User: The target is a hemerythrin-like domain-containing protein from Pseudomonadota, and the binder is a nanobody.

Target: MGLVWREQLSVGNNVIDSDHRYLIEIINRVEESMAAKDRRALAAALDDLAQYSQVHFDREEKIAAAVGYAQVPNLNESHRQLFEKLGQMRSEFDAVGAEWSLEAAEHFTRFLRNWLIDHVIKEDLLMKPVLQKYSPSFDPR

Starting nanobody: EVQLVESGGGLVQAGGSLRLSCVASGIDISNDVLAWYRQPPGNERDWVATILKDPINYADSVKGRFTVSRDNAKNTLYLQMNSLEPEDTATYYCWDLKNSIWGQGTLVTVSS

Co-folded model of the target and the binder:
């Protein structure tokens, strides 16, 4: 059963929320590829996740700075740690090889869901009070 | 060598003014998001001000008293601090978002 967007995840900014919806979509592709034992699709989805996460983190940090969020350095450090955790997971996946057990699949699935929760709930929802002072479509240029 | 170096701190009487500088070397900060933070003795770092091309934002506790600016030709960030209060006593740090680096800090002590 895949991850589903819920309105409780909204931070009140359309750009950030759209990115989070797409991250959920990519994570669901990783889980589907893992269940199908499709190594090439899984590797491609993990590459997409890493690339999109970096772009999203950079965009989010610029928005946070532009609205005067006080904890931008903490957000930046947390994003770097989250990105490092993805790299560690990728190394663990690579070390498992061509076949993986149900236990390994459950481990990586739980990791990705916790990874998303740490990003959205523990970090980005803290910005909601500041973001709500701006139009939901705010995007600095 | 990439670094940010703050200067201009010191001891000042309440009501006085200081101007802090943060000089960057090894990187070009001309178009970066830059910020000032301060760490009061025994406390966490607190946000003071952020400057990017547009907008510029300040913490409520310093609005109207502090002004952040930059001089791109000198690769330098400034913080003009007026009407200083004892609660402004802290080590002041500059921070650059793009390179994720802190300066070493400059101590400001405001006596009553």
């Amino acid at each position: 059963m895949g991850l589903v967007w819920r309105e409780q995840l909204s931070v009140g900014n359309n750009v950030i929320d759209s990115d989070h919806r797409y991250l959920i979509e990519i994570i669901n592709r990783v889980e589907e590829s893992m269940a199908a034992k499709d190594r090439r699709a899984l590797a491609a989805a993990l590459d997409d996740l890493a690339q999109y996460s970096q772009v999203h983190f950079d965009r989010e940090e610029k928005i946070a700075a532009a609205v005067g969020y006080a904890q931008v350095p903490n957000l930046n450090e947390s994003h770097r740690q989250l990105f490092e955790k993805l790299g560690q997971m990728r190394s663990e996946f690579d070390a498992v090889g061509a076949e993986w057990s149900l236990e390994a699949a459950e481990h990586f699935t739980r990791f990705l869901r916790n990874w998303l929760i740490d990003h959205v709930i523990k970090e980005d929802l803290l910005m909601k009070p500041v973001l709500q002072k701006y139009s939901p479509s705010f995007d600095p240029r | 060598e990439v670094q940010l170096v703050e200067s201009g701190g010191g001891l000042v009487q309440a009501g006085g003014s200081l101007r802090l500088s943060c000089v960057a070397s090894g990187i070009d900060i001309s178009n970066d998001v830059l910020a000032w933070y301060r760490q009061p003795p025994g406390n966490e770092r607190d946000w003071v001000a952020t400057i990017l091309k547009d907008p510029i934002n300040y913490a409520d506790s310093v609005k109207g008293r502090f002004t952040v600016s930059r001089d791109n030709a000198k690769n330098t960030l400034y913080l003009q601090m007026n009407s200083l209060e004892p609660e402004d006593t802290a080590t002041y740090y500059c921070w650059d978002l793009k390179n994720s680096i802190w300066g070493q800090g400059t101590l400001v002590t405001v006596s009553s």

Where do they meet?

Reply: At two helical stretches of the target and their connecting loop. Nothing here has been made or tested; structures and outcomes alike are predictions. Numbering is sequential along each chain.

The nanobody's CDR2 loop covers target Ala65, Ala66 and Gly68, while CDR3 reaches target Glu61, Val72, Pro73, Asn76 and Arg80. Framework residues Tyr37, Trp47 and Trp102 also make contact.

User: Could L97Y with S100N give the binder a tighter hold?

Reply: No, a far looser hold is predicted. In CDR3, Leu97 rests against target Glu61 and Asn76, and Ser100 hydrogen-bonds to target Asn76 and Arg80. Both replacements are larger and may crowd this helix, but the variant has no reliable pose to show it. The starting design remains the current lead.

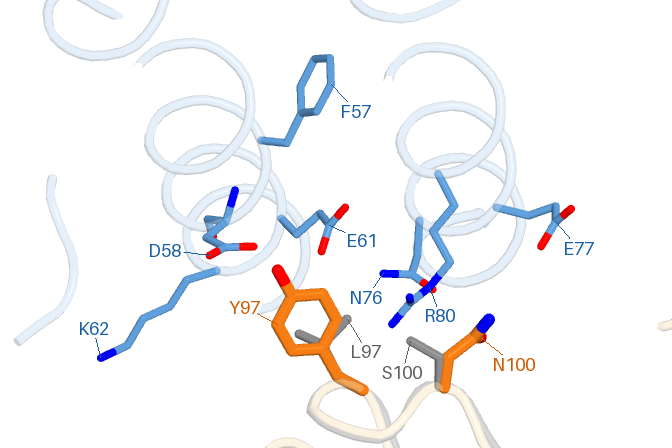
L97Y and S100N are overlaid on the earlier pose near target Glu61, Asn76 and Arg80, with old side chains gray, new ones orange and target residues blue. In every panel, a dashed line is a polar contact in that particular model; the text goes by what most predictions agree on, which may be fewer bonds.

User: If we introduce N57Q, should we expect improvement?

Reply: Yes, improvement is expected. Asn57 in CDR2 hydrogen-bonds to the backbone of target Ala66 and touches Gly68. Glutamine keeps both contacts, meets target Val67 and adds a hydrogen bond to Tyr134, plausibly because its extra methylene extends the amide's reach. Elsewhere, binder Val33 gains target Ala65, while binder Pro55 loses target Ala66. This becomes the current lead.

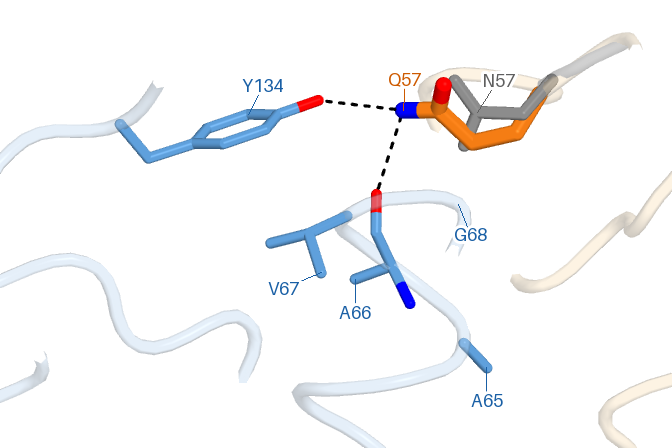
N57Q is shown with target Ala66, Val67, Gly68 and Tyr134.

User: Characterise the binding outcome of S100D.

Reply: Predicted binding is severely impaired. In the current lead, Ser100 hydrogen-bonds to target Asn76 and lies against Arg80. Aspartate might seem a natural partner for arginine, yet no dependable complex emerges. Stripping water from its charge may cost more than pairing returns.

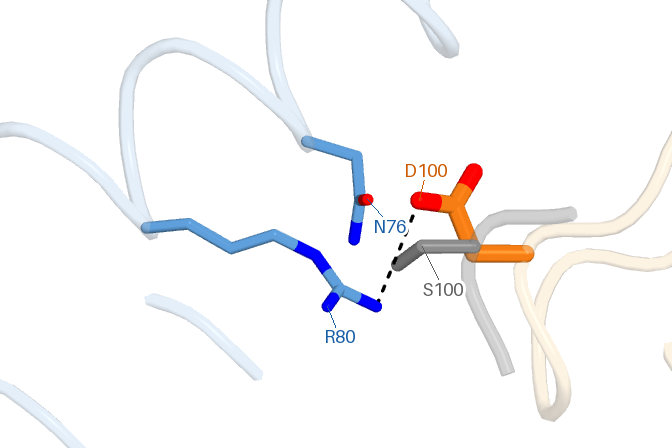
S100D appears beside target Asn76 and Arg80.

User: Could P55Y tighten the hold?

Reply: Yes, the modelled hold is tighter. Pro55 in CDR2 has no consistent contact, whereas tyrosine lies against target Ala66, Phe138 and Pro140. Its broad ring probably suits this nonpolar patch, burying surface that proline leaves open. Binder Leu52 also picks up target Lys62. The current lead now carries N57Q and P55Y.

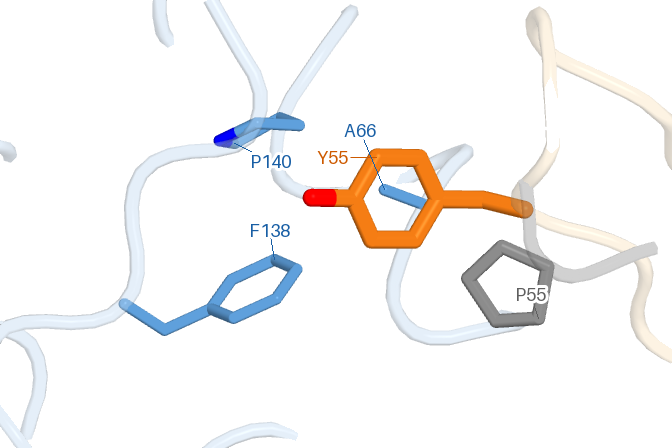
P55Y is shown with target Ala66, Phe138 and Pro140.

User: Should we expect V33L with Y55S to improve the binder?

Reply: No, expect a steep decline. Val33 in CDR1 sits against target Ala65, and binder Tyr55 covers the nonpolar patch. Serine removes that ring while leucine adds bulk at position 33. Either could be responsible, and the variant cannot be placed with confidence.

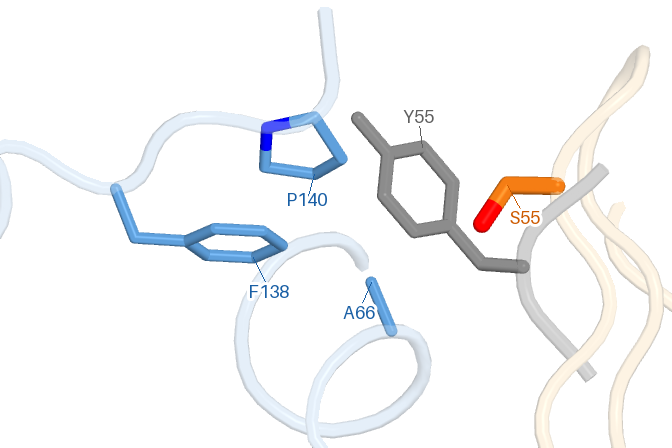
Y55S is drawn near target Ala66, Phe138 and Pro140.

User: How would you characterise V33M with K53D?

Reply: Binding is predicted to be greatly impaired, with no trustworthy pose. Methionine lengthens the side chain facing target Ala65. Lys53 in CDR2 hydrogen-bonds to the backbone of target Arg141, and aspartate reverses its charge and lacks its donor group. The two effects cannot be separated.

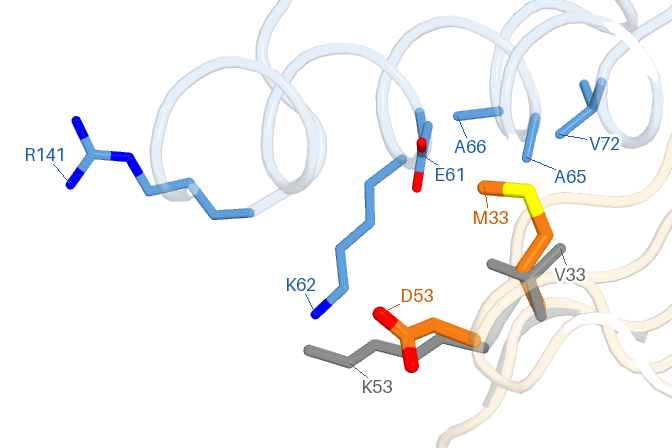
V33M and K53D are overlaid on the earlier pose near target Ala65 and Arg141.

User: Could Q57M give a firmer grip?

Reply: No, the computed grip is much looser, and the binder's placement becomes uncertain. Methionine has similar reach to glutamine but no amide. That suggests the hydrogen bonds to target Tyr134 and the Ala66 backbone matter, and length alone is insufficient.

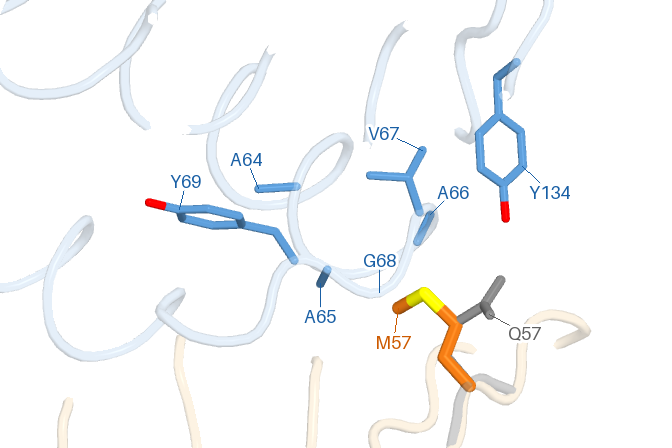
Q57M is superimposed on the earlier pose beside target Ala66, Gly68 and Tyr134.

User: If we introduce L52V, should the binder improve?

Reply: No, expect a large decline. Leu52 in CDR2 touches target Lys62 and Pro140, whereas the shorter valine meets Ala65 and Ala66. Binder Val33 loses target Ala65, and binder Tyr55 loses target Phe138 and Pro140. Position 52 therefore seems to help seat its neighbours, so even a conservative mutation can be costly.

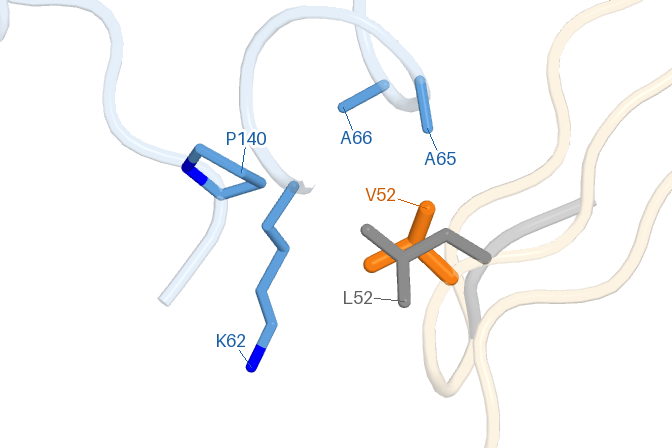
L52V is shown among target Lys62, Ala65, Ala66 and Pro140.

User: Characterise the outcome of V33W.

Reply: Modelled binding is heavily impaired. Valine fits against target Ala65, while the tryptophan variant finds no convincing arrangement. An alanine lets the helix approach closely, probably leaving too little room for an indole ring.

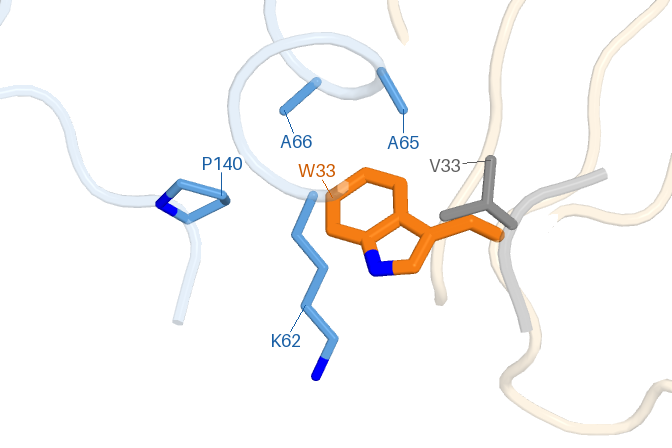
V33W appears with target Lys62, Ala65 and Ala66.

User: Could T50Q with Y55P strengthen the hold?

Reply: No, a far weaker hold is predicted, without a settled pose. Restoring proline gives up the ring that reaches target Phe138 and Pro140. Thr50 in CDR2 touches target Ala65, where a longer polar glutamine may fit poorly, though its share of the loss is unknown.

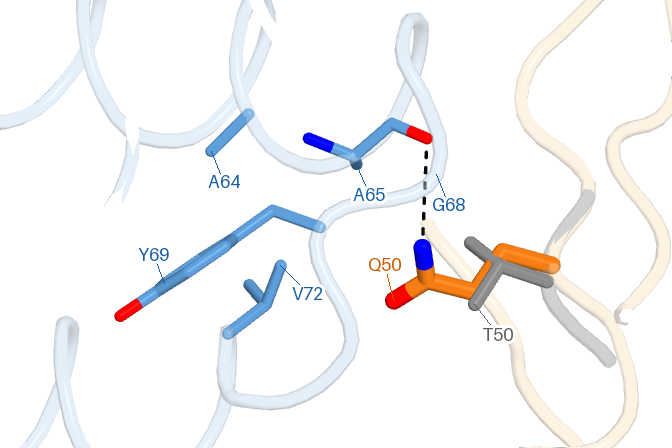
T50Q is drawn near target Ala65, Gly68 and Val72.

User: Should we expect a gain from Y55R with L97Y?

Reply: No, expect a sharp decline. Arginine puts a charge where tyrosine covers the nonpolar patch, and a rigid ring replaces the leucine beside target Glu61 and Asn76. Both are plausible mismatches, but the new contacts are too uncertain to interpret.

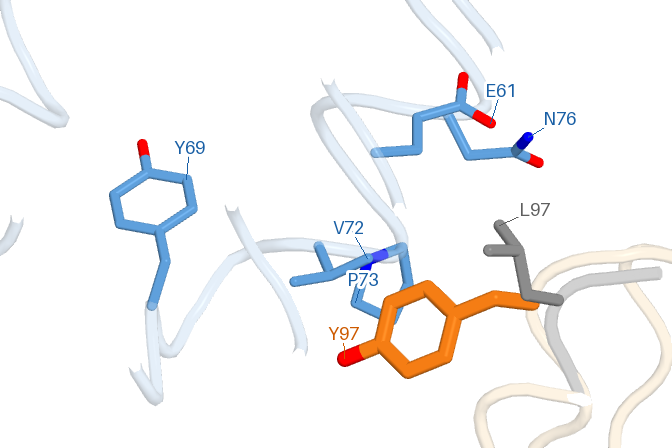
L97Y is overlaid on the earlier pose near target Glu61, Val72 and Asn76.

User: What is the binding outcome of T50L?

Reply: Predicted binding is greatly impaired, and no credible pose remains. Leucine is more hydrophobic than threonine, which might seem to suit target Ala65, but it is also longer and branches differently. A compact shape probably matters more here.

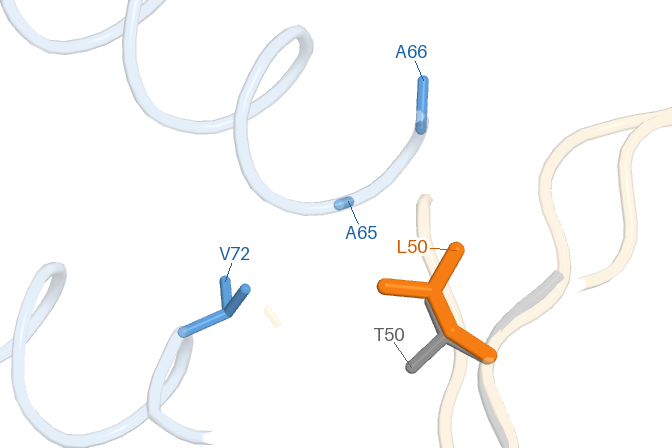
T50L is superimposed on the earlier pose beside target Ala65, Ala66 and Val72.

User: Could L97F with S100R give a tighter hold?

Reply: No, the expected hold is much looser. The original contacts with target Glu61, Asn76 and Arg80 give way to an unresolved interface. Phenylalanine may crowd the site, and the new arginine may repel target Arg80, but neither mutation is examined alone.

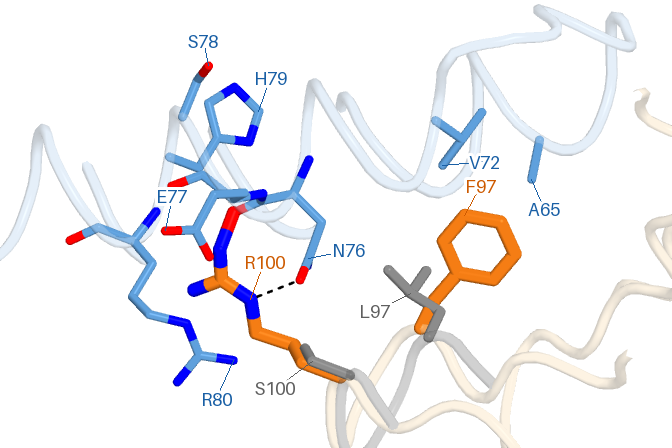
L97F and S100R are shown with target Val72, Asn76 and Arg80.

User: If we introduce Q57N and W95M, should we expect improvement?

Reply: No, expect a major decline, with no reliable placement. Position 57 returns to the shorter amide, which does not reach target Tyr134 in the starting design. Trp95 in CDR3 spans target Val72, Pro73 and Asn76, a surface that slender methionine probably covers less well.

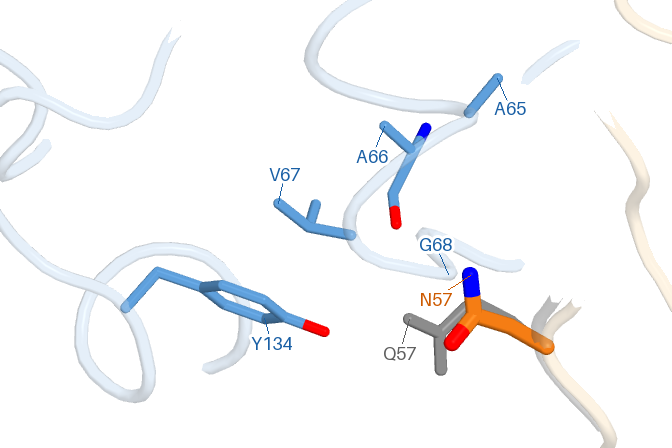
Q57N is overlaid on the earlier pose near target Ala66, Gly68 and Tyr134.

User: Characterise L52I with Y55H.

Reply: Computed binding is severely impaired. Leu52 and Tyr55 both touch target Pro140, covering the stretch from Lys62 to Phe138 between them. Isoleucine branches nearer the backbone, like valine, and histidine is smaller and more polar than tyrosine. They may disturb this shared packing, although their positions are uncertain.

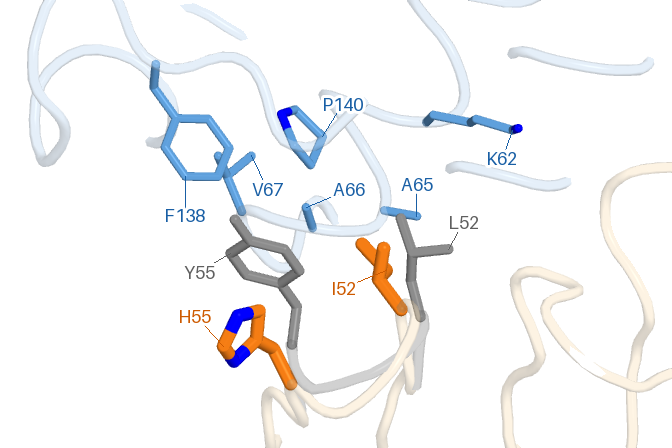
L52I and Y55H are superimposed on the earlier pose near target Lys62, Phe138 and Pro140.

User: Could L52Y with S100A tighten the grip?

Reply: Yes, a tighter grip is predicted. Tyr52 keeps leucine's contacts with target Lys62 and Pro140, perhaps offering them a broader face. Ala100 gives up the hydrogen bond and only grazes target Asn76 and Arg80, so that bond appears dispensable. Binder Leu97 also gains target Lys62. Neither mutation can take sole credit, and both join the current lead.

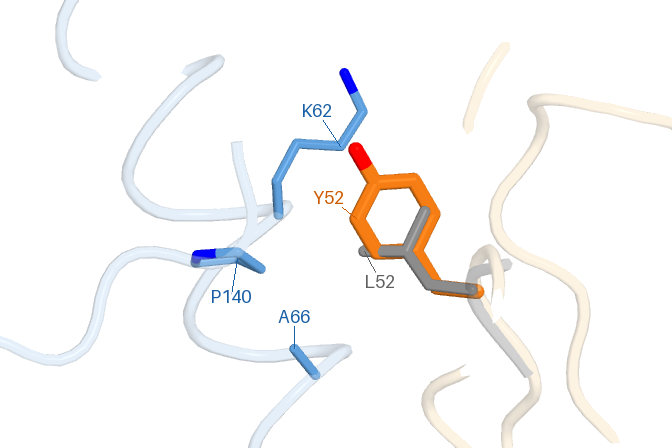
L52Y is shown with target Lys62, Ala66 and Pro140.

User: Should we expect W95V with N99W to help?

Reply: No, expect a steep decline. Valine removes the large ring covering target Val72, Pro73 and Asn76. Asn99 in CDR3 only brushes target Arg80, and a tryptophan there either fails to compensate or does harm itself. Without a dependable pose, the contacts cannot say which.

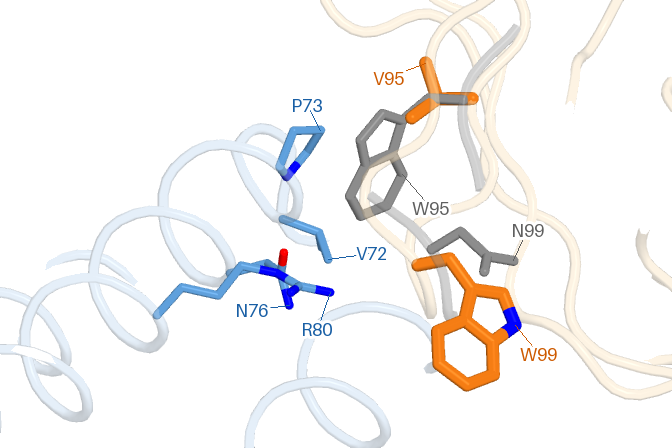
W95V and N99W are overlaid on the earlier pose beside target Val72, Pro73, Asn76 and Arg80.

User: Which design is best overall?

Reply: The variant carrying L52Y, P55Y, N57Q and S100A. It is predicted to bind far better than the start, with a confidently modelled interface.

Final nanobody: EVQLVESGGGLVQAGGSLRLSCVASGIDISNDVLAWYRQPPGNERDWVATIYKDYIQYADSVKGRFTVSRDNAKNTLYLQMNSLEPEDTATYYCWDLKNAIWGQGTLVTVSS

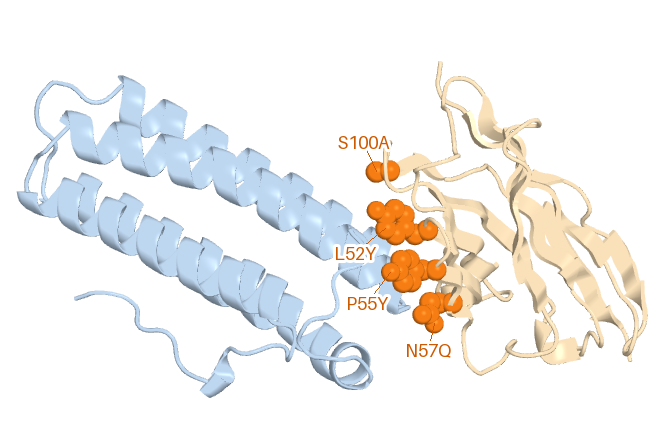
The whole complex shows the target in pale blue and the binder in pale orange, with mutated side chains as orange spheres.

User: What does this target want from a binder?

Reply: The predictions favor aromatic rings at binder positions 52 and 55, covering target Lys62, Ala66, Phe138 and Pro140, and glutamine at 57, hydrogen-bonding to target Tyr134 and the Ala66 backbone. Opposite target Ala65, they favor the binder's compact Val33 and Thr50.

In CDR3, they favor keeping broad Trp95 and aliphatic Leu97, although these change only alongside other mutations, and a small, uncharged residue at 100. The framework aromatics are never varied: Tyr37 hydrogen-bonds to the backbone of target Ala70, Trp47 covers target Gly68 and Ala70, and Trp102 meets target Pro73.

They disfavor extra bulk at binder positions 33 and 50, valine at 52, losing the tyrosine at 55 or the amide at 57, and aspartate at 100.